Client: What surface of the target does this nanobody cover?

Consultant: An exposed strand near the C-terminus of bacterial dephospho-CoA kinase, with neighboring loops and helices. The patch mixes acidic residues, lysines and small hydrophobic surfaces. Every structure and outcome here is computed, with effects judged from a model's assessment of the interface rather than measured.

Client: The target sequence is: MKIIGIGGMNGSGKDTVAKYLSEKFGFLNASATEMFLEELKKRGWPPDRESKRKLSAEWRREFGLGVIVDKGVELFNADPKKYKGLAVGSLRNPGEADRVHELGGIMLWVDAEPSIRYERIQKNLAERKGTHVEENKTFEEFLAEEKAEMKHSGDAATLSMGDVKARADITLDNSANVDSFKKTIEKALAAYL

The starting nanobody is: QVQLVESGGGLVQTGDSLRLSCAASGRTSSIQLMGWFRQAPGKERELVAAINKDGTYTYYADFAKGRFTISRDNAKNMLYLRMSSLKPEDTAVYYCAAALVWLKDIPASIFDYWGQGTQVTVSS

Backbone model:
């Protein structure tokens, strides 16, 4: 089983990697974000940051630091001939990245220019139905938050985007258009796919 | 787009040092990896050294280890190759190159952007 774990900067378009692997290469797209949101809905919990943090801590205590990756593997093994591999997206915990490597997989990190990431986030907020966002973060506030998220903790159990990035085997830029990014994905994974 | 312009080549003697420079312009914050390649007449282009965006990864070909140093100044969008203890077999056109991908096993095919090259000639 080929396993590709995916992390990246907020607004980088990292979801495009897992989607492309699914659509073009027959991978199972197992999103960490979707797993959390589905479980929160099942429990009747609000889909906010505090609830996600609480659920993440519960899952790590019960199932270990690689719980998201392991749940993706369970989904794959439910019909193992259906898929050519497993893509686990939205990984924000270095323990998940370590689990990907323990299973013989590779970690991708998706980046883009900060101004482009900011613009993409702002556009997505404006386009969401049923979401009211009366105040958006300034570009300076966005950069400051991002800097805090990228700090290294040195602890695999602690959420740290910087520690996930440090575990990446491949880094990709997605500052241009989607067709250019698909070519970049194919170049990066040529030896692995 | 990204544009790359090399400078600092020339004629030197065996044992001399030389510093190559590469000025990057355009969408430079998209660059994940920069490198130096060289091509001697009648030979294939070969990777000399590479450095990733934040400087946490460097690569040197075996012939460059201990003699060449790659460095990057992101504030100035400059890439450098300091070459010391130069030998006649280092004679080549040296190219600056950039990629939107970084990975540990660096194939030449990931590099999308190339400079025009700068000649380095090392006399006996």
């Amino acid at each position: 089983m080929k396993i590709i774990g995916i992390g990246g900067m907020n607004g980088s378009g990292k979801d495009t990697v897992a989607k492309y692997l699914s659509e073009k290469f027959g991978f199972l797209n197992a999103s960490a974000t979707e797993m959390f949101l589905e479980e929160l809905k099942k429990r009747g919990w609000p889909p906010d940051r505090e609830s996600k943090r609480k659920l993440s801590a519960e899952w790590r205590r019960e199932f270990g630091l690689g719980v998201i990756v392991d749940k993706g593997v369970e989904l794959f093994n439910a019909d193992p001939k259906k898929y050519k591999g497993l893509a686990v997206g939205s990984l924000r915990n270095p323990g998940e990245a370590d689990r990907v490597h323990e299973l013989g997989g590779i970690m991708l990190w998706v980046d883009a220019e900060p101004s482009i990431r900011y613009e993409r986030i702002q556009k997505n907020l404006a386009e969401r139905k049923g979401t009211h966002v009366e105040e958006n973060k300034t570009f300076e506030e966005f950069l400051a938050e991002e800097k805090a998220e990228m700090k290294h903790s040195g602890d695999a159990a602690t959420l740290s985007m910087g520690d996930v990035k440090a575990r990446a085997d491949i880094t990709l830029d997605n500052s241009a258009n989607v067709d250019s990014f698909k070519k970049t994905i194919e170049k990066a994974l040529a030896a692995y796919l | 787009q990204v544009q790359l312009v090399e400078s600092g080549g020339g004629l030197v003697q065996t044992g001399d040092s030389l510093r190559l420079s590469c000025a990057a312009s355009g969408r430079t914050s998209s660059i994940q990896l920069m490198g130096w390649f060289r091509q001697a007449p009648g030979k294939e282009r070969e990777l000399v050294a590479a450095i990733n965006k934040d400087g946490t990864y460097t690569y040197y070909a075996d012939f460059a280890k201990g003699r060449f140093t790659i460095s990057r100044d992101n504030a100035k969008n400059m890439l450098y190759l300091r070459m010391s203890s130069l030998k006649p077999e280092d004679t080549a056109v040296y190219y600056c190159a950039a990629a939107l991908v970084w990975l540990k096993d660096i194939p030449a095919s990931i590099f999308d952007y190339w400079g025009q090259g700068t000649q380095v000639t090392v006399s006996s």

Numbering is sequential along each chain, with no antibody scheme. What does the binder swap R27->E do in CDR1?

Consultant: It is predicted to bind far worse. R27 lies against target E113, forms a salt bridge with it and hydrogen-bonds to the backbone of target S175. Glutamate probably turns that attraction into repulsion, and the model cannot place the variant reliably.

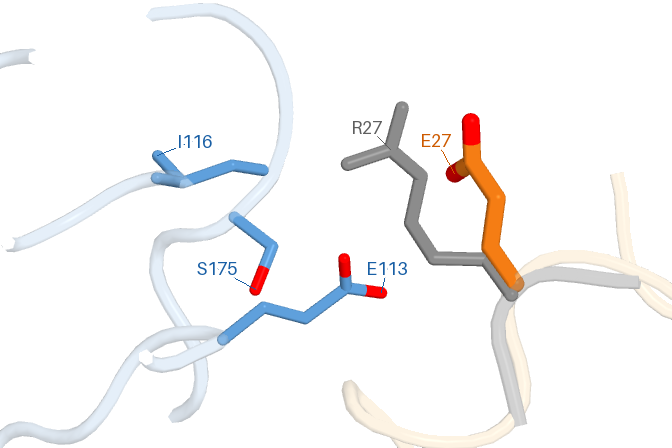
R27->E on the incumbent's pose near target E113 and S175, with the old side chain gray, the new one orange and target residues blue. Dashes in these pictures mark polar contacts in a single prediction; only those that persist from model to model count as bonds in the text.

Client: What about S29->T + I110->V + D112->Y, across CDR1 and CDR3?

Consultant: This trial underperforms badly in silico, with no dependable binding arrangement. In the incumbent, S29 hydrogen-bonds to target E113, while I110 grazes target K187 and D112 forms a salt bridge with it. Losing that charge pair may matter, but the swaps cannot be separated.

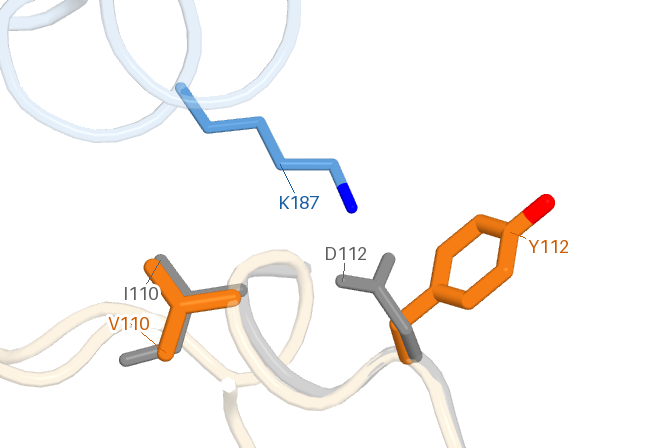
D112->Y and I110->V on the incumbent's pose, beside target K187.

Client: And D54->I in CDR2?

Consultant: Predicted binding is far worse, and the pose becomes uncertain. D54 makes a salt bridge with target K165. Isoleucine offers that lysine neither a charge nor a hydrogen-bond partner, which may explain the drop.

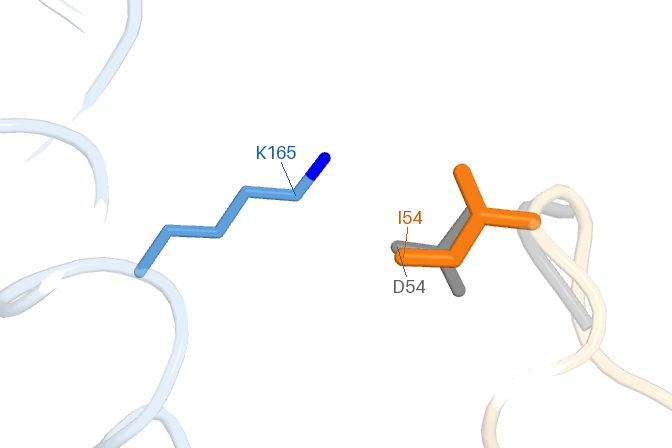
D54->I on the incumbent's pose, beside target K165.

Client: How does V101->A fare in CDR3?

Consultant: It outperforms in silico and becomes the incumbent. Valine rests against target L172, T184 and A188, whereas alanine keeps only L172. Binder I110 now settles against A188, so a smaller side chain may let the loop seat differently. The gain comes despite binder S30 losing a hydrogen bond to target D173, and binder K53 its salt bridge to target D111.

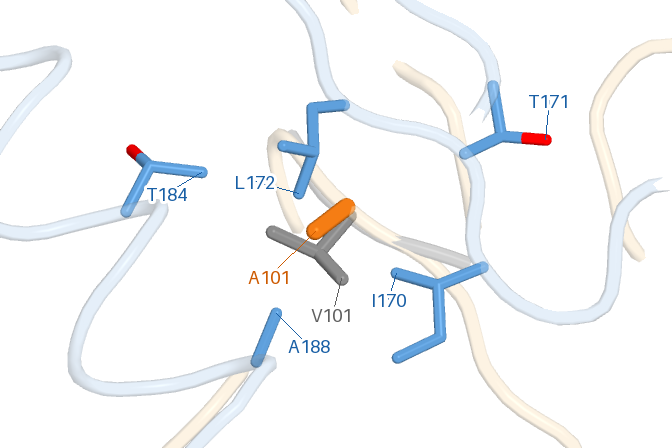
V101->A among target L172, T184 and A188.

Client: What does D54->E do in that background?

Consultant: It is predicted to bind about equally well, so the incumbent stays. D54 has no stable contact in this background, and the longer glutamate reaches target K165 to form a salt bridge. That bridge brings no evident benefit.

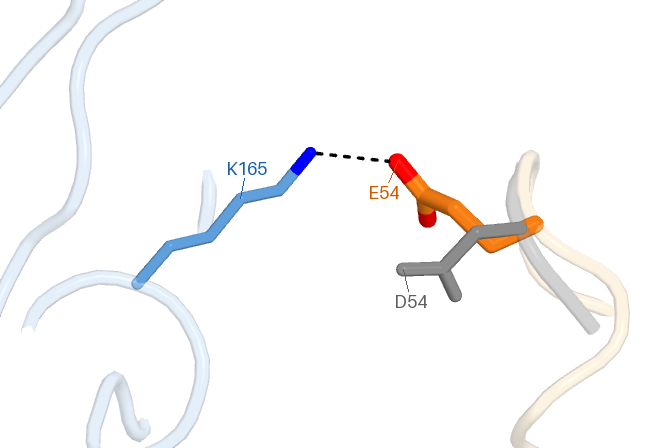
D54->E beside target K165.

Client: And A101->G?

Consultant: Glycine underperforms by a wide margin in silico. Alanine's methyl group sits against target L172, while glycine only skims T171, L172 and T184. With valine also behind alanine, the position seems to suit a very small side chain. Removing it altogether may leave a gap or loosen the loop.

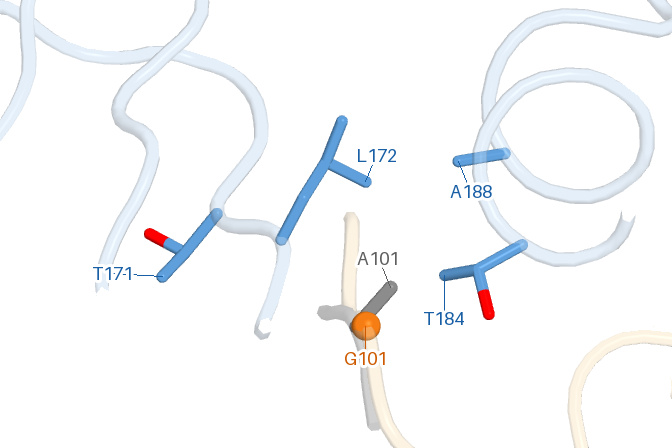
A101->G near target T171, L172 and T184.

Client: What happens with S30->N in CDR1?

Consultant: The variant is predicted to bind worse. Both residues lie against target D173, and asparagine adds a hydrogen bond to target S175. However, binder R27 loses its packing against target E113, so the larger side chain may disturb the rest of CDR1.

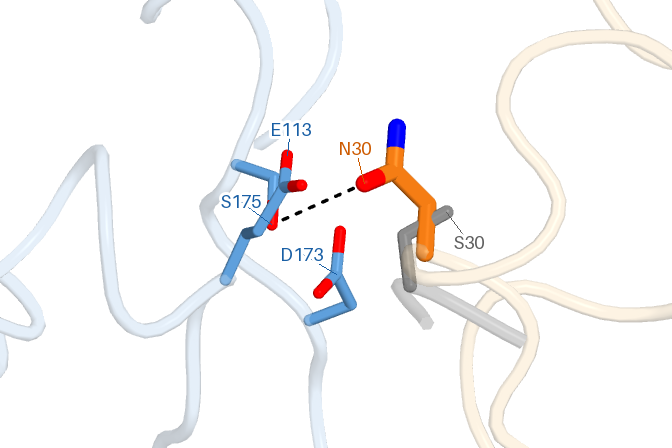
S30->N near target E113, D173 and S175.

Client: How about Q32->E + Y57->H + P107->R, one in each CDR?

Consultant: Together they are predicted to bind better, and all three enter the incumbent. Q32 rests on target T171, and E32 hydrogen-bonds to it, although its charge sits close to the acidic target residues D111 and D173. R107 hydrogen-bonds to the backbone of target K187, where proline had no lasting contact. Neither residue at 57 engages the target steadily.

Elsewhere, binder W102 gains packing against target D169 and I170, while A101 eases away from target L172. No single swap can take the credit.

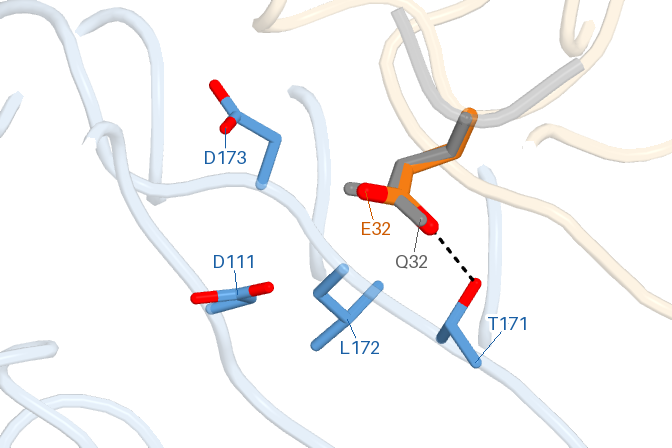
Q32->E near target D111, T171 and D173.

Client: What about S29->N + E32->N + D54->E?

Consultant: That combination underperforms in silico. N29 keeps serine's contacts with target E113 and adds a backbone hydrogen bond, E54 bridges to target K165, which D54 only brushes, and binder R27 bonds to the backbone of target S175. Against that, N32 touches target T171 without glutamate's hydrogen bond, and W102 loses its packing on target I170. Those losses along the strand may outweigh the additions.

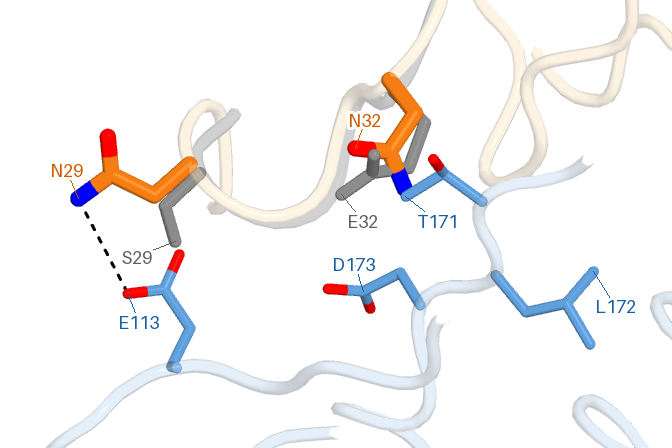
E32->N and S29->N near target E113, T171 and D173.

Client: And E32->S + D54->S + R107->L?

Consultant: These are predicted to bind far worse, with no trustworthy pose. The swaps remove the side chains that hydrogen-bond to target T171 and the K187 backbone, along with the acid near K165. Any of those changes could contribute.

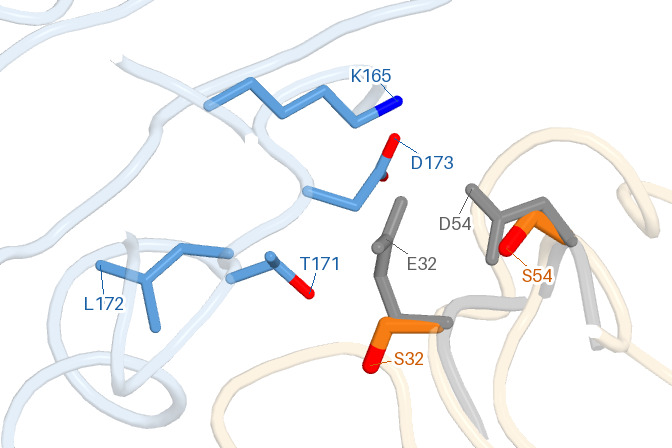
E32->S and D54->S on the incumbent's pose, near target K165 and T171.

Client: How does E32->Y + T58->I + A101->V turn out?

Consultant: It underperforms heavily in silico, and its placement is unclear. E32 bonds to target T171, A101 sits loosely beside the same strand, and T58 in CDR2 has no steady contact. Extra bulk at 32 and 101 might crowd the strand, consistent with the earlier preference for alanine over valine.

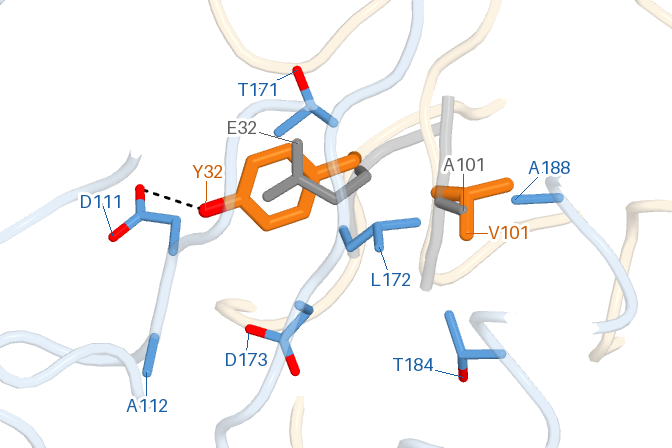
E32->Y and A101->V near target T171, L172 and T184.

Client: What about L103->D + S109->H + D112->E, all in CDR3?

Consultant: Predicted binding is much worse, and the model settles on no clear pose. L103 lightly touches target D169, I170 and A188, so aspartate would bring charge beside an acid and hydrophobic groups. S109 grazes target K187, and lengthening D112 could upset its salt bridge there. The individual effects are unresolved.

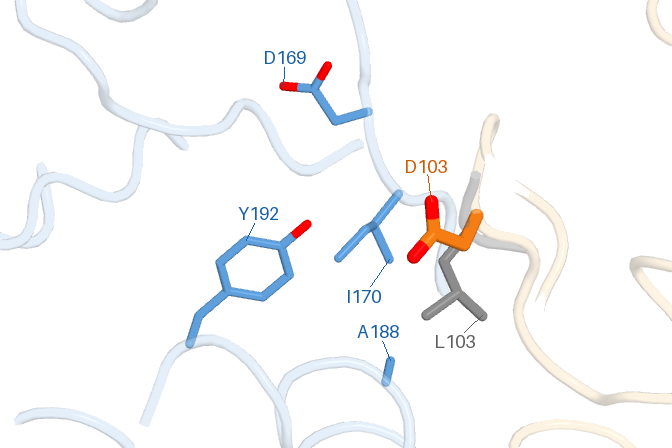
L103->D near target D169, I170 and A188.

Client: And L103->Y alone?

Consultant: Tyrosine is predicted to bind far worse, leaving the pose uncertain. Leucine's slight contacts do not explain so large a drop. Perhaps the space between target I170 and A188 cannot take an aromatic ring.

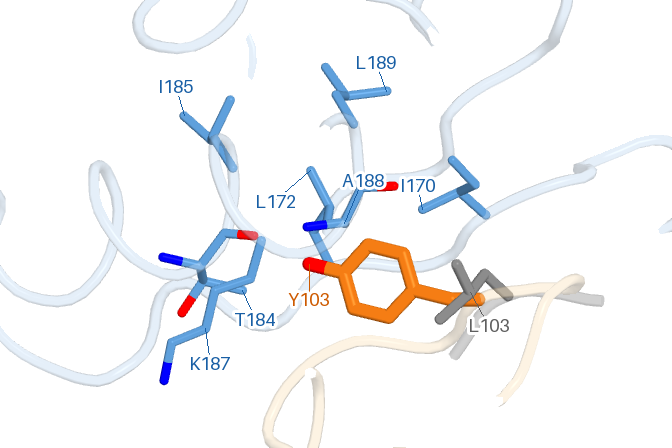
L103->Y on the incumbent's pose, near target I170, L172 and A188.

Client: What does R27->S + L103->K + I110->Y do?

Consultant: In silico it underperforms severely, without a reliable pose. Serine gives up R27's salt bridge to target E113, and lysine puts a charge near target I170 and A188. Tyrosine adds bulk where I110 fits against target K187 and A188. Each is a plausible cost.

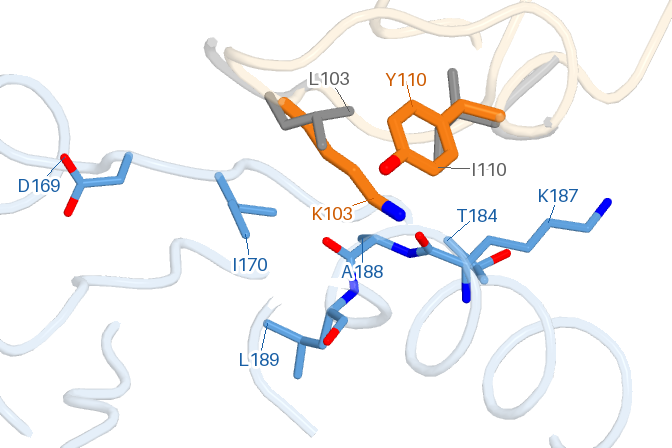
L103->K and I110->Y on the incumbent's pose, near target I170, K187 and A188.

Client: How does S29->Y fare?

Consultant: It is predicted to bind better and becomes the incumbent. Serine contacts only target E113, including a hydrogen bond. Tyrosine spreads across target D111, A112, E113 and P114 and hydrogen-bonds to D111. Binder K53 regains its salt bridge to D111, though R27 loses its packing against E113. The ring's broad coverage, combined with a polar tip, probably suits this patch.

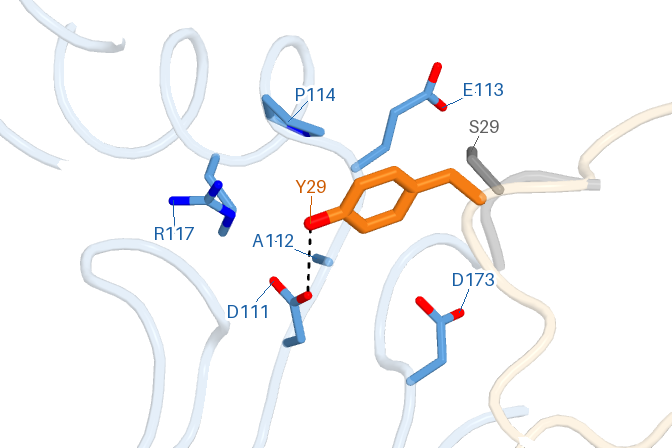
S29->Y beside target D111, A112, E113 and P114.

Client: And D54->Y + L100->R + L103->V?

Consultant: The trial is about level in silico, so the incumbent stays. Y54 trades the salt bridge with target K165 for a hydrogen bond and packing. R100 in CDR3 keeps leucine's backbone bond to target D173, adding a salt bridge there and a hydrogen bond to target S180. V103 fits more closely against target I170 and A188. Meanwhile, S30 loses its hydrogen bonds to target D173 and S175, and K53 its bridge to target D111, so gains and losses may cancel.

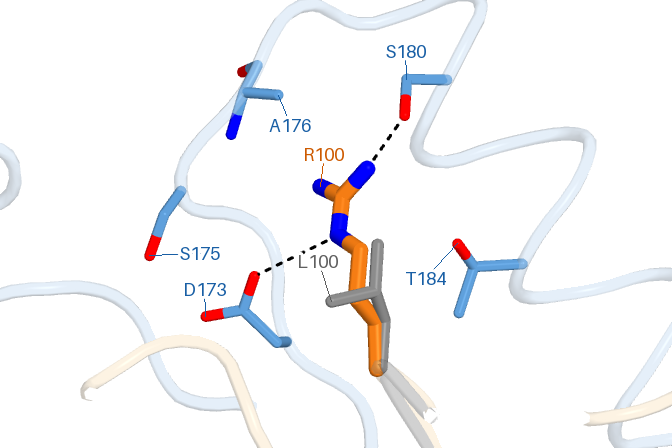
L100->R near target D173, S175 and S180.

Client: What about R27->L + E32->T + W102->Y?

Consultant: This set is predicted to bind worse. L27 lies against target S175 and A176, where arginine now only brushes S175. T32 touches target T171 without the hydrogen bond. Y102 keeps the backbone bond to T171 but lacks tryptophan's packing on target D169 and I170. The S30 hydrogen bonds and K53 bridge also disappear, so the cost may be shared.

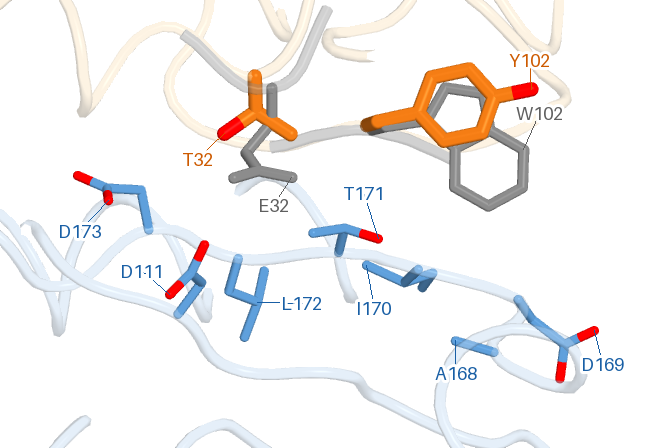
W102->Y and E32->T near target D169, I170 and T171.

Client: Which design comes out best overall?

Consultant: The one carrying S29->Y + Q32->E + Y57->H + V101->A + P107->R. It is predicted to bind far better than the start, and its interface is modelled with confidence.

Its sequence is: QVQLVESGGGLVQTGDSLRLSCAASGRTYSIELMGWFRQAPGKERELVAAINKDGTHTYYADFAKGRFTISRDNAKNMLYLRMSSLKPEDTAVYYCAAALAWLKDIRASIFDYWGQGTQVTVSS

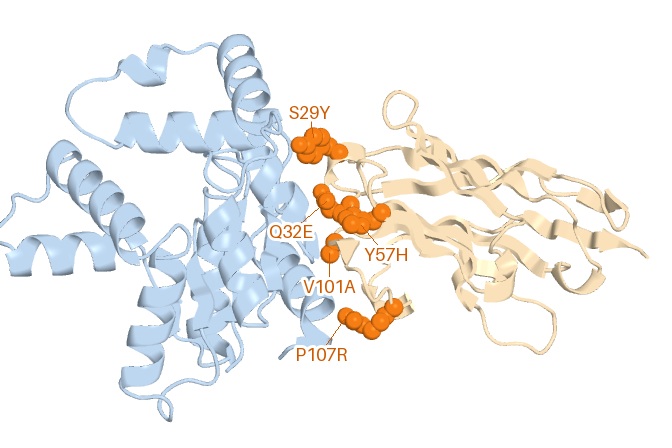
The final complex, with the target pale blue, the binder pale orange and side chains that differ from the start as orange spheres.

Client: So what does this target want from a binder?

Consultant: The predictions favor a CDR3 lying along the target's exposed strand, with backbone hydrogen bonds from binder L100 to target D173 and from W102 to T171. Alanine is preferred at 101, and tryptophan at 102 covers target D169 and I170. Binder R107, I110 and D112 supply a hydrogen bond, hydrophobic packing and a salt bridge around target K187, though none is tested alone.

In CDR1, they favor tyrosine at 29 over the target's D111 to P114 stretch, and serine at 30 beside D173 and S175. Glutamate at 32 bonds to T171, but its support comes only from combined swaps. In CDR2, K53 pairs with target D111, and 54 appears to want a polar group able to reach target K165.

The predictions argue against glutamate at binder position 27, asparagine at 30, isoleucine at 54, glycine at 101 and tyrosine at 103, and less certainly against charge at 103. An added hydrogen bond or salt bridge is no guarantee of better predicted binding, especially when contacts elsewhere give way.